# Designing a nanobody against a Parapedobacter ketosteroid isomerase homolog

The target is a ketosteroid isomerase homolog from Parapedobacter, possibly a single domain of it.

Target sequence: MKTFYSLITLVGLVACNPQGQEGASTIERTVEAFRQALVDADTAALERLTAASLSYGHSSGIVESKEEFIRTLATGASNFLSIRLSDQQITTSGDVAIVRHQLEAETADAGKDPATIRLQVMTVWQRADGQWKLLARQAVR

Starting nanobody, numbered sequentially along the chain: EVQLVESGGGVVQPGGSLRLSCVASRIILSNGLMAWYRQTPGNQRDWLATINSRGSTAYADSVKGRFTVSRDNAKNTVYLQMNSLRPEDTALYYCRDVSDNYWGQGTLVTVSS

The predicted pose of the binder on its target:
Amino acid sequence: MKTFYSLITLVGLVACNPQGQEGASTIERTVEAFRQALVDADTAALERLTAASLSYGHSSGIVESKEEFIRTLATGASNFLSIRLSDQQITTSGDVAIVRHQLEAETADAGKDPATIRLQVMTVWQRADGQWKLLARQAVR
Amino acid sequence: EVQLVESGGGVVQPGGSLRLSCVASRIILSNGLMAWYRQTPGNQRDWLATINSRGSTAYADSVKGRFTVSRDNAKNTVYLQMNSLRPEDTALYYCRDVSDNYWGQGTLVTVSS
Repeated sequence: MKTFYSLITLVGLVACNPQGQEGASTIERTVEAFRQALVDADTAALERLTAASLSYGHSSGIVESKEEFIRTLATGASNFLSIRLSDQQITTSGDVAIVRHQLEAETADAGKDPATIRLQVMTVWQRADGQWKLLARQAVR
Repeated sequence: EVQLVESGGGVVQPGGSLRLSCVASRIILSNGLMAWYRQTPGNQRDWLATINSRGSTAYADSVKGRFTVSRDNAKNTVYLQMNSLRPEDTALYYCRDVSDNYWGQGTLVTVSS
């Protein structure tokens, strides 16, 4: 008679397929998109990837709102020539993800010497409507 | 030991052009963040331009549009093309490996009116 197992789908695998969730990105893809947006100073992407209530903490102790964060990238006051992320660890709890990684970057901020920097970074992401948005970031040396 | 050697400095009239070279020994510049600086007597070194291993660049406002940094990784060399030179561009010009904090000895550029 007919095969009744043919559609015990790998729906779980397909549902986890980033391509099958084009309107919904994985946290890994979202983190990479954010890294690239920082390097490109892509303010449209940064707007989409950040929450309205963003709290963006620098290793200096300065904390920026979303508007301040976007402005510093748009003006070149913060300028990343490259960013490399390593040792990434992701913890997910419901619609919240905590992502930790080491960040190495080459910077050429307006009015400052170019530098290479190494930071330990924690980011907190919140998912709404299938999209992860950066809620908080803190870096330390 | 690591050496960065600048060359191409000289005397030029205002409006002229020069191309500086920075050749490295015992390090591979293709992996590093490189920069050009200049210094006048009694002042700190001023950053001018930066180039990373993939060719991304940044410039100080004072030289943007007039100076161009580039690299030739096959020759382990970084260049600074300086156009529309002015008397205030007269300085000792340094190449720096930002990643490992090595400096060259400098090459003198004099723009005489």

All structures and effects on binding described here come from computer predictions, not from measurements.

## CDR1, CDR2 and the target's L81

The first variant combined G32S, L33M, A35G and S56D, and its predicted binding fell far below that of the starting design. In the original binder, L33 had rested against the target's E106 and S56 against its L81, while A35 grazed P114 and G32 made no lasting contact. The variant could not be placed reliably on the target, so the cause was unclear, and the starting design remained the current lead.

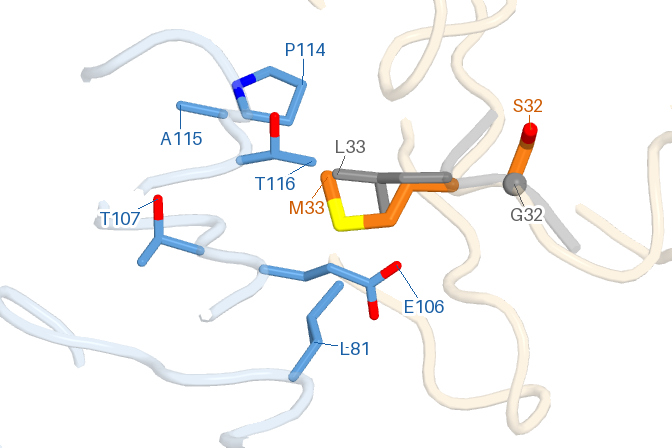
L33M and G32S overlaid on the earlier design's pose near the target's L81, E106 and P114, with old side chains in gray, new ones in orange and target residues in blue. These views use one predicted model apiece and draw its polar contacts as dashes; a bond that most other predictions lack is treated as absent in the text.

With T50V and S56L, both in CDR2, the nanobody seemed to bind more strongly in the model. Replacing threonine's hydroxyl with a methyl kept position 50 against the target's P114 and added contact with L81, two nonpolar neighbors that plausibly suit valine. The new L56 only brushed L81, and the binder's N52 lost its hydrogen bond to that residue's backbone. The pair nevertheless became the current lead.

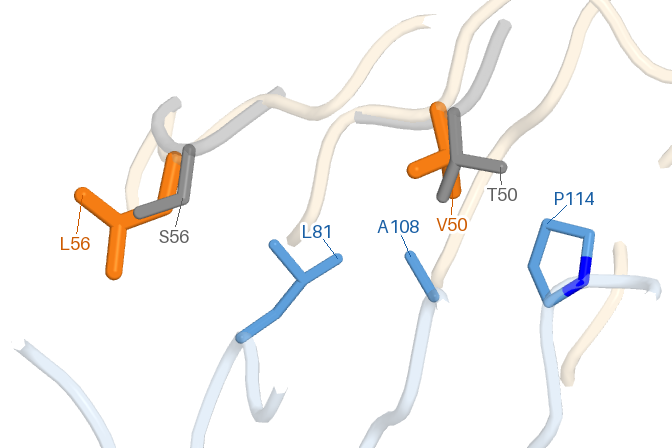
T50V and S56L beside the target's L81, A108 and P114.

Introduced into this binder, L56R improved the predicted affinity. Where leucine had hardly engaged the target, the long, positively charged arginine reached a helix, forming a salt bridge with D40 and a hydrogen bond to the backbone of V39. The binder's N52 also regained its bond to the target's L81 backbone. These polar contacts probably explained the gain, and R56 was carried forward.

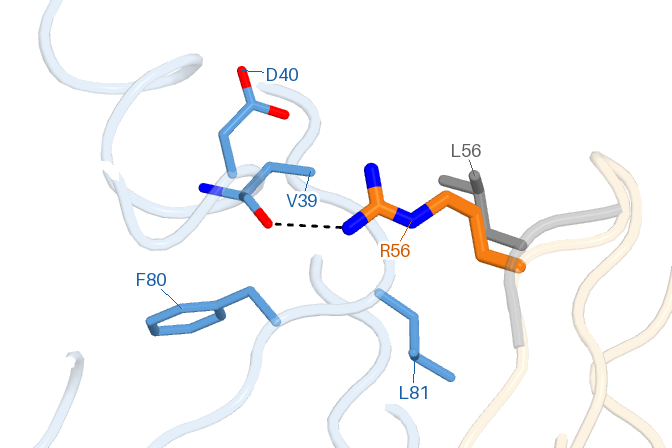
L56R with the target's V39, D40, F80 and L81.

## Around the target's E106 and P114

As for L33P, V50L, N52I and V98A together, predicted binding was severely impaired, and no trustworthy complex emerged. Isoleucine could not offer the side-chain hydrogen bonding of N52, which had been linked to the target's L81 backbone and E106. The other mutations reshaped the binder's contacts with L81, E106, P114 and A115, so the blame could not be narrowed down.

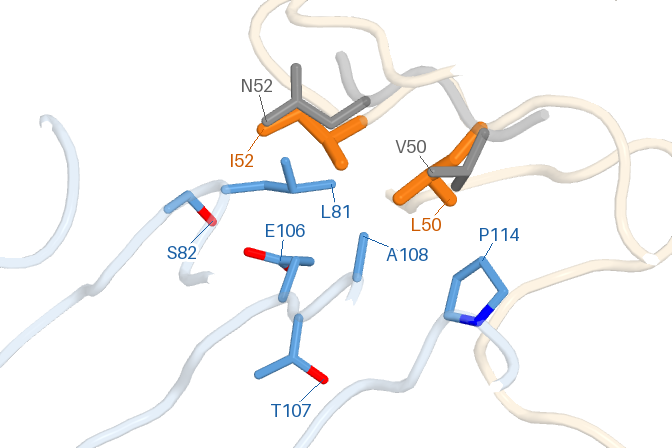
V50L and N52I near the target's L81, E106 and P114.

For N52T with S99L, the prediction pointed sharply downward. T52 still lay against the target's L81 and E106 but made neither of asparagine's hydrogen bonds. In CDR3, L99 settled against the target's T116, which serine had only skimmed. Losing the bonds was the likelier cause, though the two mutations were not tested apart.

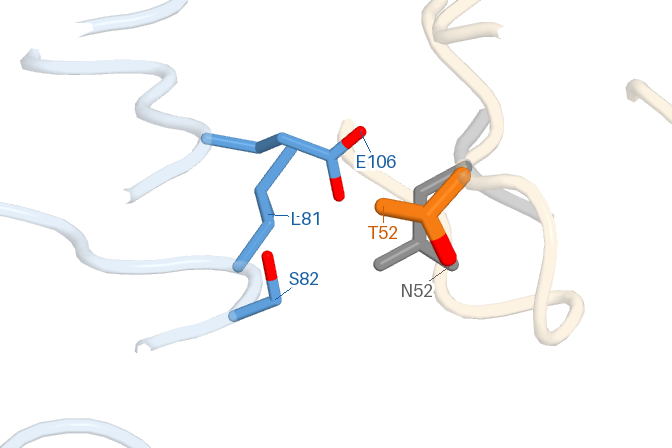
N52T next to the target's L81, S82 and E106.

Next came L29I, L33F, G55D and S99R, and predicted binding improved over the current lead. Leucine at 33 had leaned only on the target's E106, whereas the broad phenylalanine ring spread across L81, E106, P114, A115 and T116. R99 formed a salt bridge with E106 and lay against T116. In the binder's framework, Y37 gained a hydrogen bond to the target's D113, although V50 lost touch with L81.

Positions 29 and 55 made no persistent contact before or after. That suggested F33 and R99 as the contributors without isolating either, and all four mutations passed into the current lead.

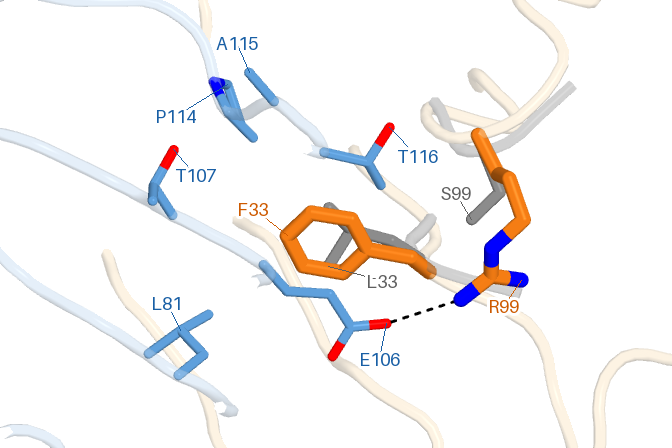
L33F and S99R among the target's L81, E106, P114, A115 and T116.

## The charged contacts at D40 and E106

It seemed from the model that the R56N variant bound less strongly than the current lead. The shorter, neutral asparagine stayed against the target's L81 and hydrogen-bonded to its backbone, but gave up V39 and the salt bridge with D40. Elsewhere, the binder's Y37 lost its bond to D113, and R99 came away from T116. Reaching the helix apparently mattered more than an extra bond nearby, and arginine stayed.

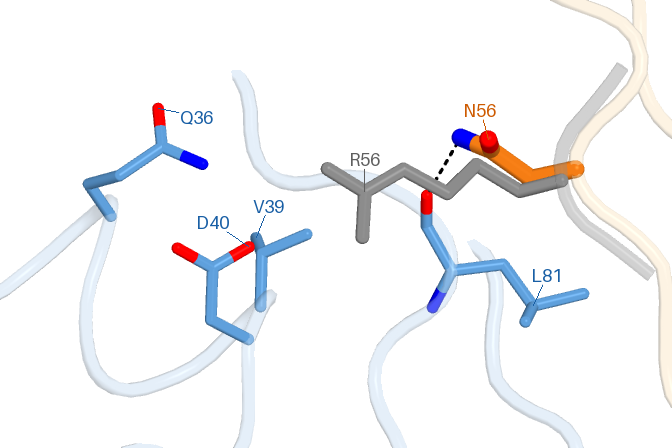
R56N with the target's Q36, V39, D40 and L81.

Putting R99K into the binder left the predicted affinity about the same. Lysine kept the positive charge, but it made no salt bridge with the target's E106 and only grazed T116. That particular salt bridge therefore looked dispensable, at least with a positive residue still in place. The current lead kept R99.

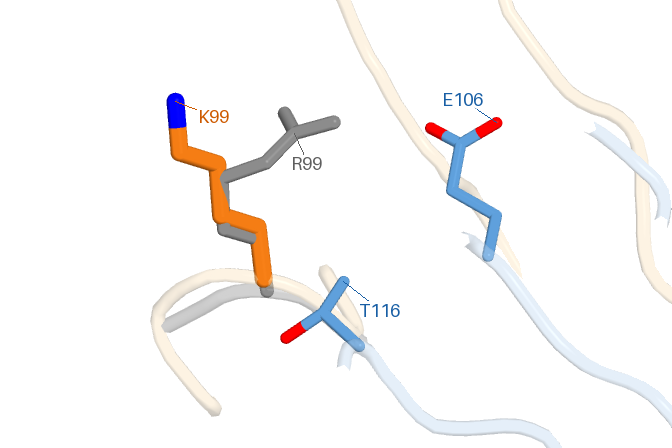
R99K beside the target's E106 and T116.

## The interface center and its polar flanks

In predicted binding, the variant carrying F33N, R56V, A58L and V98M was greatly impaired, with no dependable placement on the target. It removed the binder's central ring and its charged link to the target's D40. It also enlarged V98, which had sat against P114 and A115, and A58, which had lightly touched N79 and A108. Lost contact and crowding were both possible explanations.

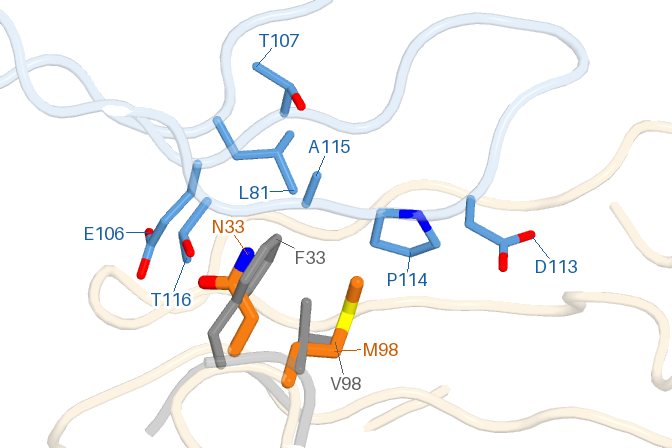
F33N and V98M laid onto the earlier design's pose, near the target's E106, P114, A115 and T116.

The computed direction for N52F with R99E was steeply down. F52 pressed against the target's L81, S82 and E106, but its ring could not reproduce asparagine's hydrogen bonds. E99 traded the salt bridge with E106 for one with the target's R118, while coming close to the like-charged E104. The binder's R56 also lost its bonds to V39 and D40, and F33 left T116. As with threonine, nonpolar contact at 52 appeared a poor substitute for hydrogen bonding, though the charge reversal may have contributed too.

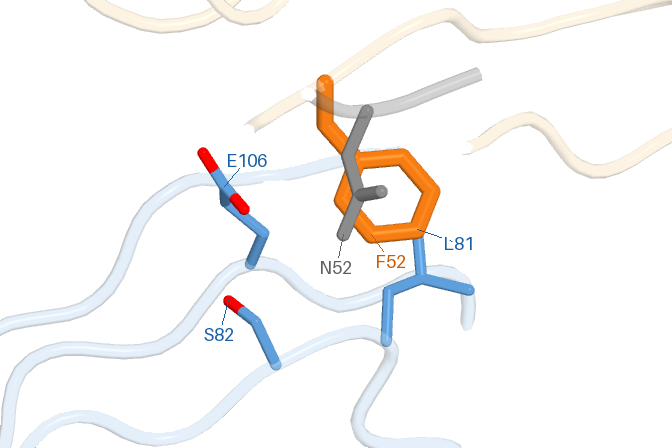
N52F against the target's L81, S82 and E106.

With F33L, V50T, T57I and D100P, predicted binding deteriorated badly, and the model settled on no convincing complex. The first two mutations restored starting residues, shrinking the ring and returning a hydroxyl beside the target's P114. The binder's T57 had been peripheral and D100 had made no regular contact, though proline could have distorted CDR3. Since the starting design had accommodated both L33 and T50, the old contacts did not fully explain the collapse.

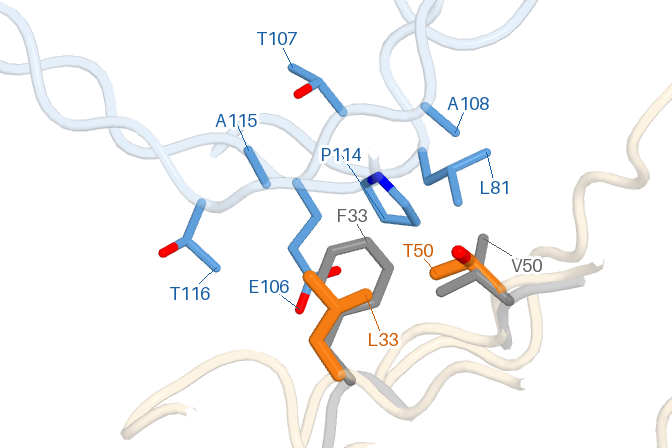
F33L and V50T superimposed on the earlier design's pose, with the target's L81, E106, P114 and T116.

The F33K, R56F, V98Y and R99Y variant appeared to bind far less strongly in the prediction, which yielded no reliable arrangement. A flexible, charged lysine replaced the ring that had covered the target's L81 and P114. Aromatic residues replaced the compact V98 and both arginines, removing the charges that had paired with the target's D40 and E106. No single mutation could be held responsible.

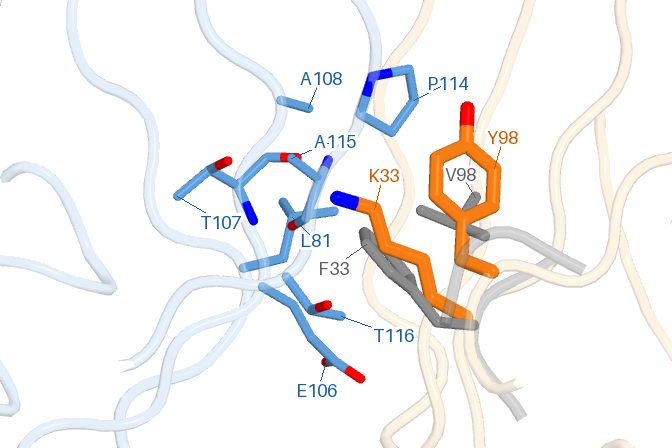
F33K and V98Y laid onto the earlier design's pose near the target's E106, P114 and A115.

## CDR2 positions 50 to 57

Introduced together, V50W, N52W, R56N and R99Q heavily compromised the predicted affinity and left the binding mode uncertain. Two bulky tryptophans took the places of the binder's small V50, beside the target's P114, and N52, bonded to L81 and E106, so crowding was plausible. Both salt-bridging arginines also became neutral, and R56N alone had already been unfavorable.

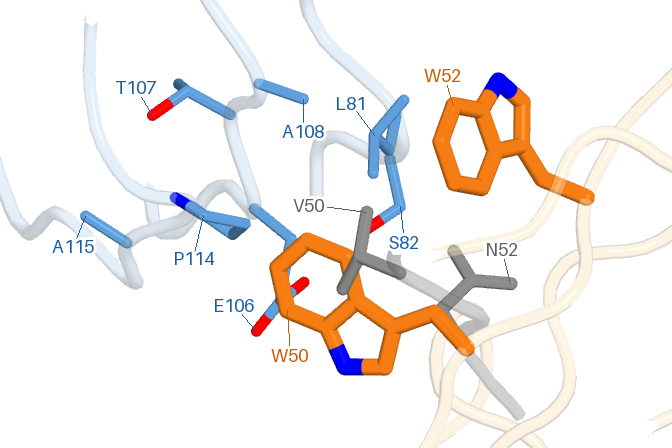
V50W and N52W near the target's L81, E106 and P114.

On its own, V50Q left binding strongly impaired in the model, which found no credible way to seat the nanobody. Valine had offered a compact, nonpolar surface to the ring of the target's P114. Glutamine is longer and ends in an amide that needs hydrogen-bonding partners. Because the smaller polar threonine had been accommodated here at the start, the trouble may have been length combined with polarity.

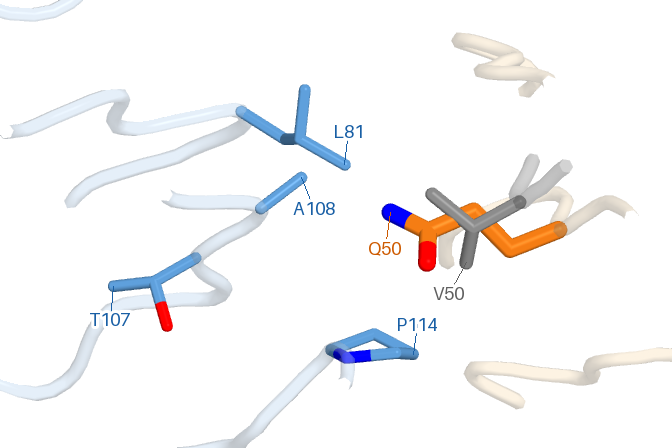
V50Q with the target's L81, T107, A108 and P114.

For T57R, predicted binding moved neither up nor down appreciably. Like threonine, the arginine made only glancing contact with the target's L81. It gained no charged partner, unlike its neighbor R56, and was not adopted.

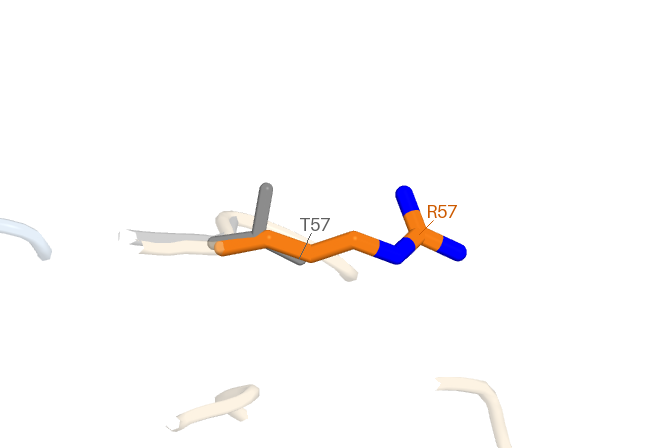
T57R, with no target residue close enough to be drawn.

With T57D, predicted binding held roughly steady against the current lead. Aspartate also just skimmed the target's L81. Tolerance of both charges suggested that this binder position lay at the margin of the interface, and threonine was retained.

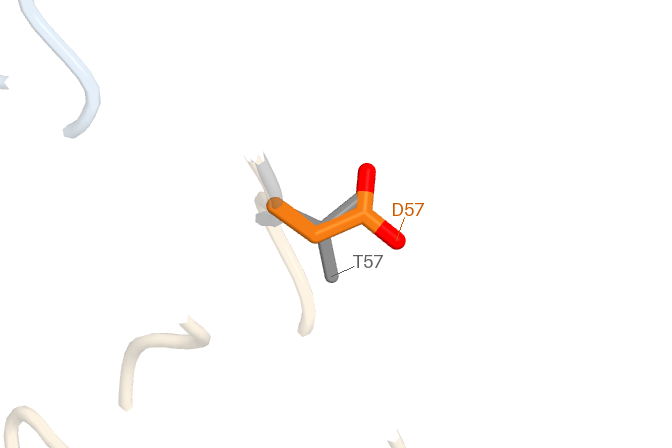
T57D, with no target residue near enough to appear.

## Positions 33 and 56 and their neighbors

The variant with F33P, V50P, R56Y and V98H seemed to bind much less strongly in the model, and its position on the target was unresolved. It altered F33, V50 and V98, which had all touched the target's P114, and removed the charge facing D40. The prolines might also have disturbed the nanobody's own fold, since proline restricts the backbone and lacks an amide hydrogen.

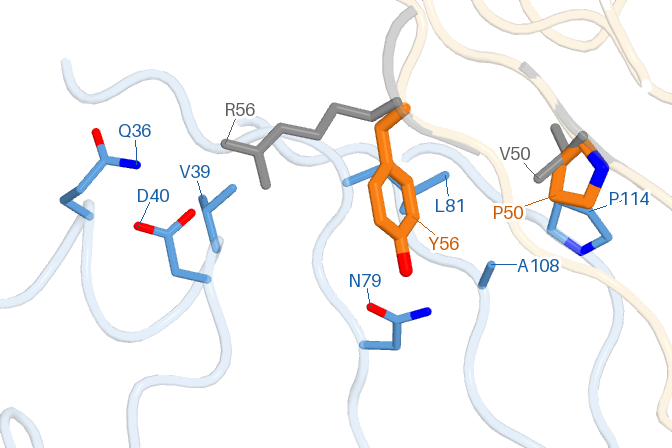
R56Y and V50P overlaid on the earlier design's pose, near the target's V39, D40, L81 and P114.

Combining F33Y with R56P sharply reduced the predicted affinity, and no believable complex formed. Tyrosine added only a hydroxyl to the ring lying across the target's L81, E106 and P114. Proline at 56 removed the side chain that had reached V39 and D40, and it may have bent CDR2. Tyrosine's own effect at 33 therefore remained unknown.

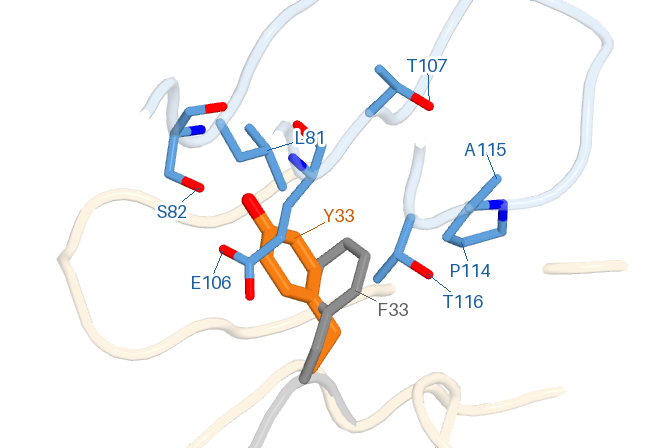
F33Y laid onto the earlier design's pose among the target's L81, E106, P114 and T116.

## The complete interface

The best design overall carried L29I, L33F, T50V, G55D, S56R and S99R relative to the start. It was predicted to bind far better than the starting nanobody, with a confidently modelled interface.

Final sequence: EVQLVESGGGVVQPGGSLRLSCVASRIIISNGFMAWYRQTPGNQRDWLAVINSRDRTAYADSVKGRFTVSRDNAKNTVYLQMNSLRPEDTALYYCRDVRDNYWGQGTLVTVSS

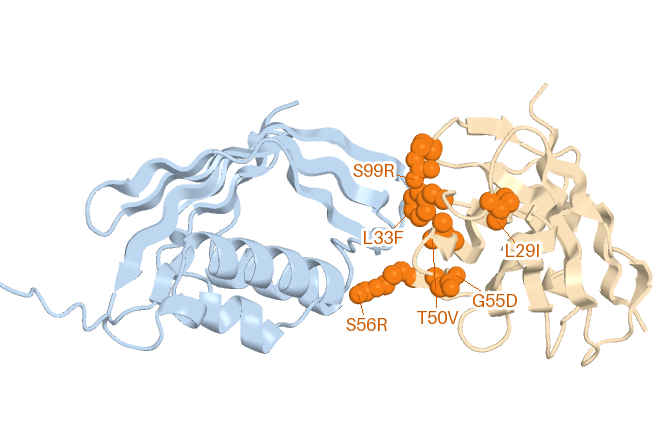
The whole final complex, with the target in pale blue, the binder in pale orange and the side chains that differ from the start as orange spheres.

## What this target wants from a binder

The predictions favor nonpolar side chains over the target's L81 and its P114–T116 stretch. The binder's F33 covered this surface broadly, although its benefit was only seen alongside other mutations. Compact valines at 50 and 98 met P114, while in the framework W47 lay against A108 and P114, and Y37 hydrogen-bonded to D113.

Around that center, they favor well-placed polar groups. Arginine at binder position 56 has the best support, since it reached the target's V39 and D40 and beat both leucine and asparagine in single swaps. Asparagine at 52 bonded to the target's L81 backbone and E106, and every variant that replaced it fared far worse, though always with other mutations present. Position 99 accepted either arginine or lysine, and position 57 tolerated either charge.

The predictions argue against glutamine at 50 and against trading away the long, positive side chain at 56. Less certainly, because these mutations came only in combination, they discourage losing the hydrogen bonds at 52, placing an acid at 99 near the target's E104, and putting prolines or oversized side chains around the contact with P114.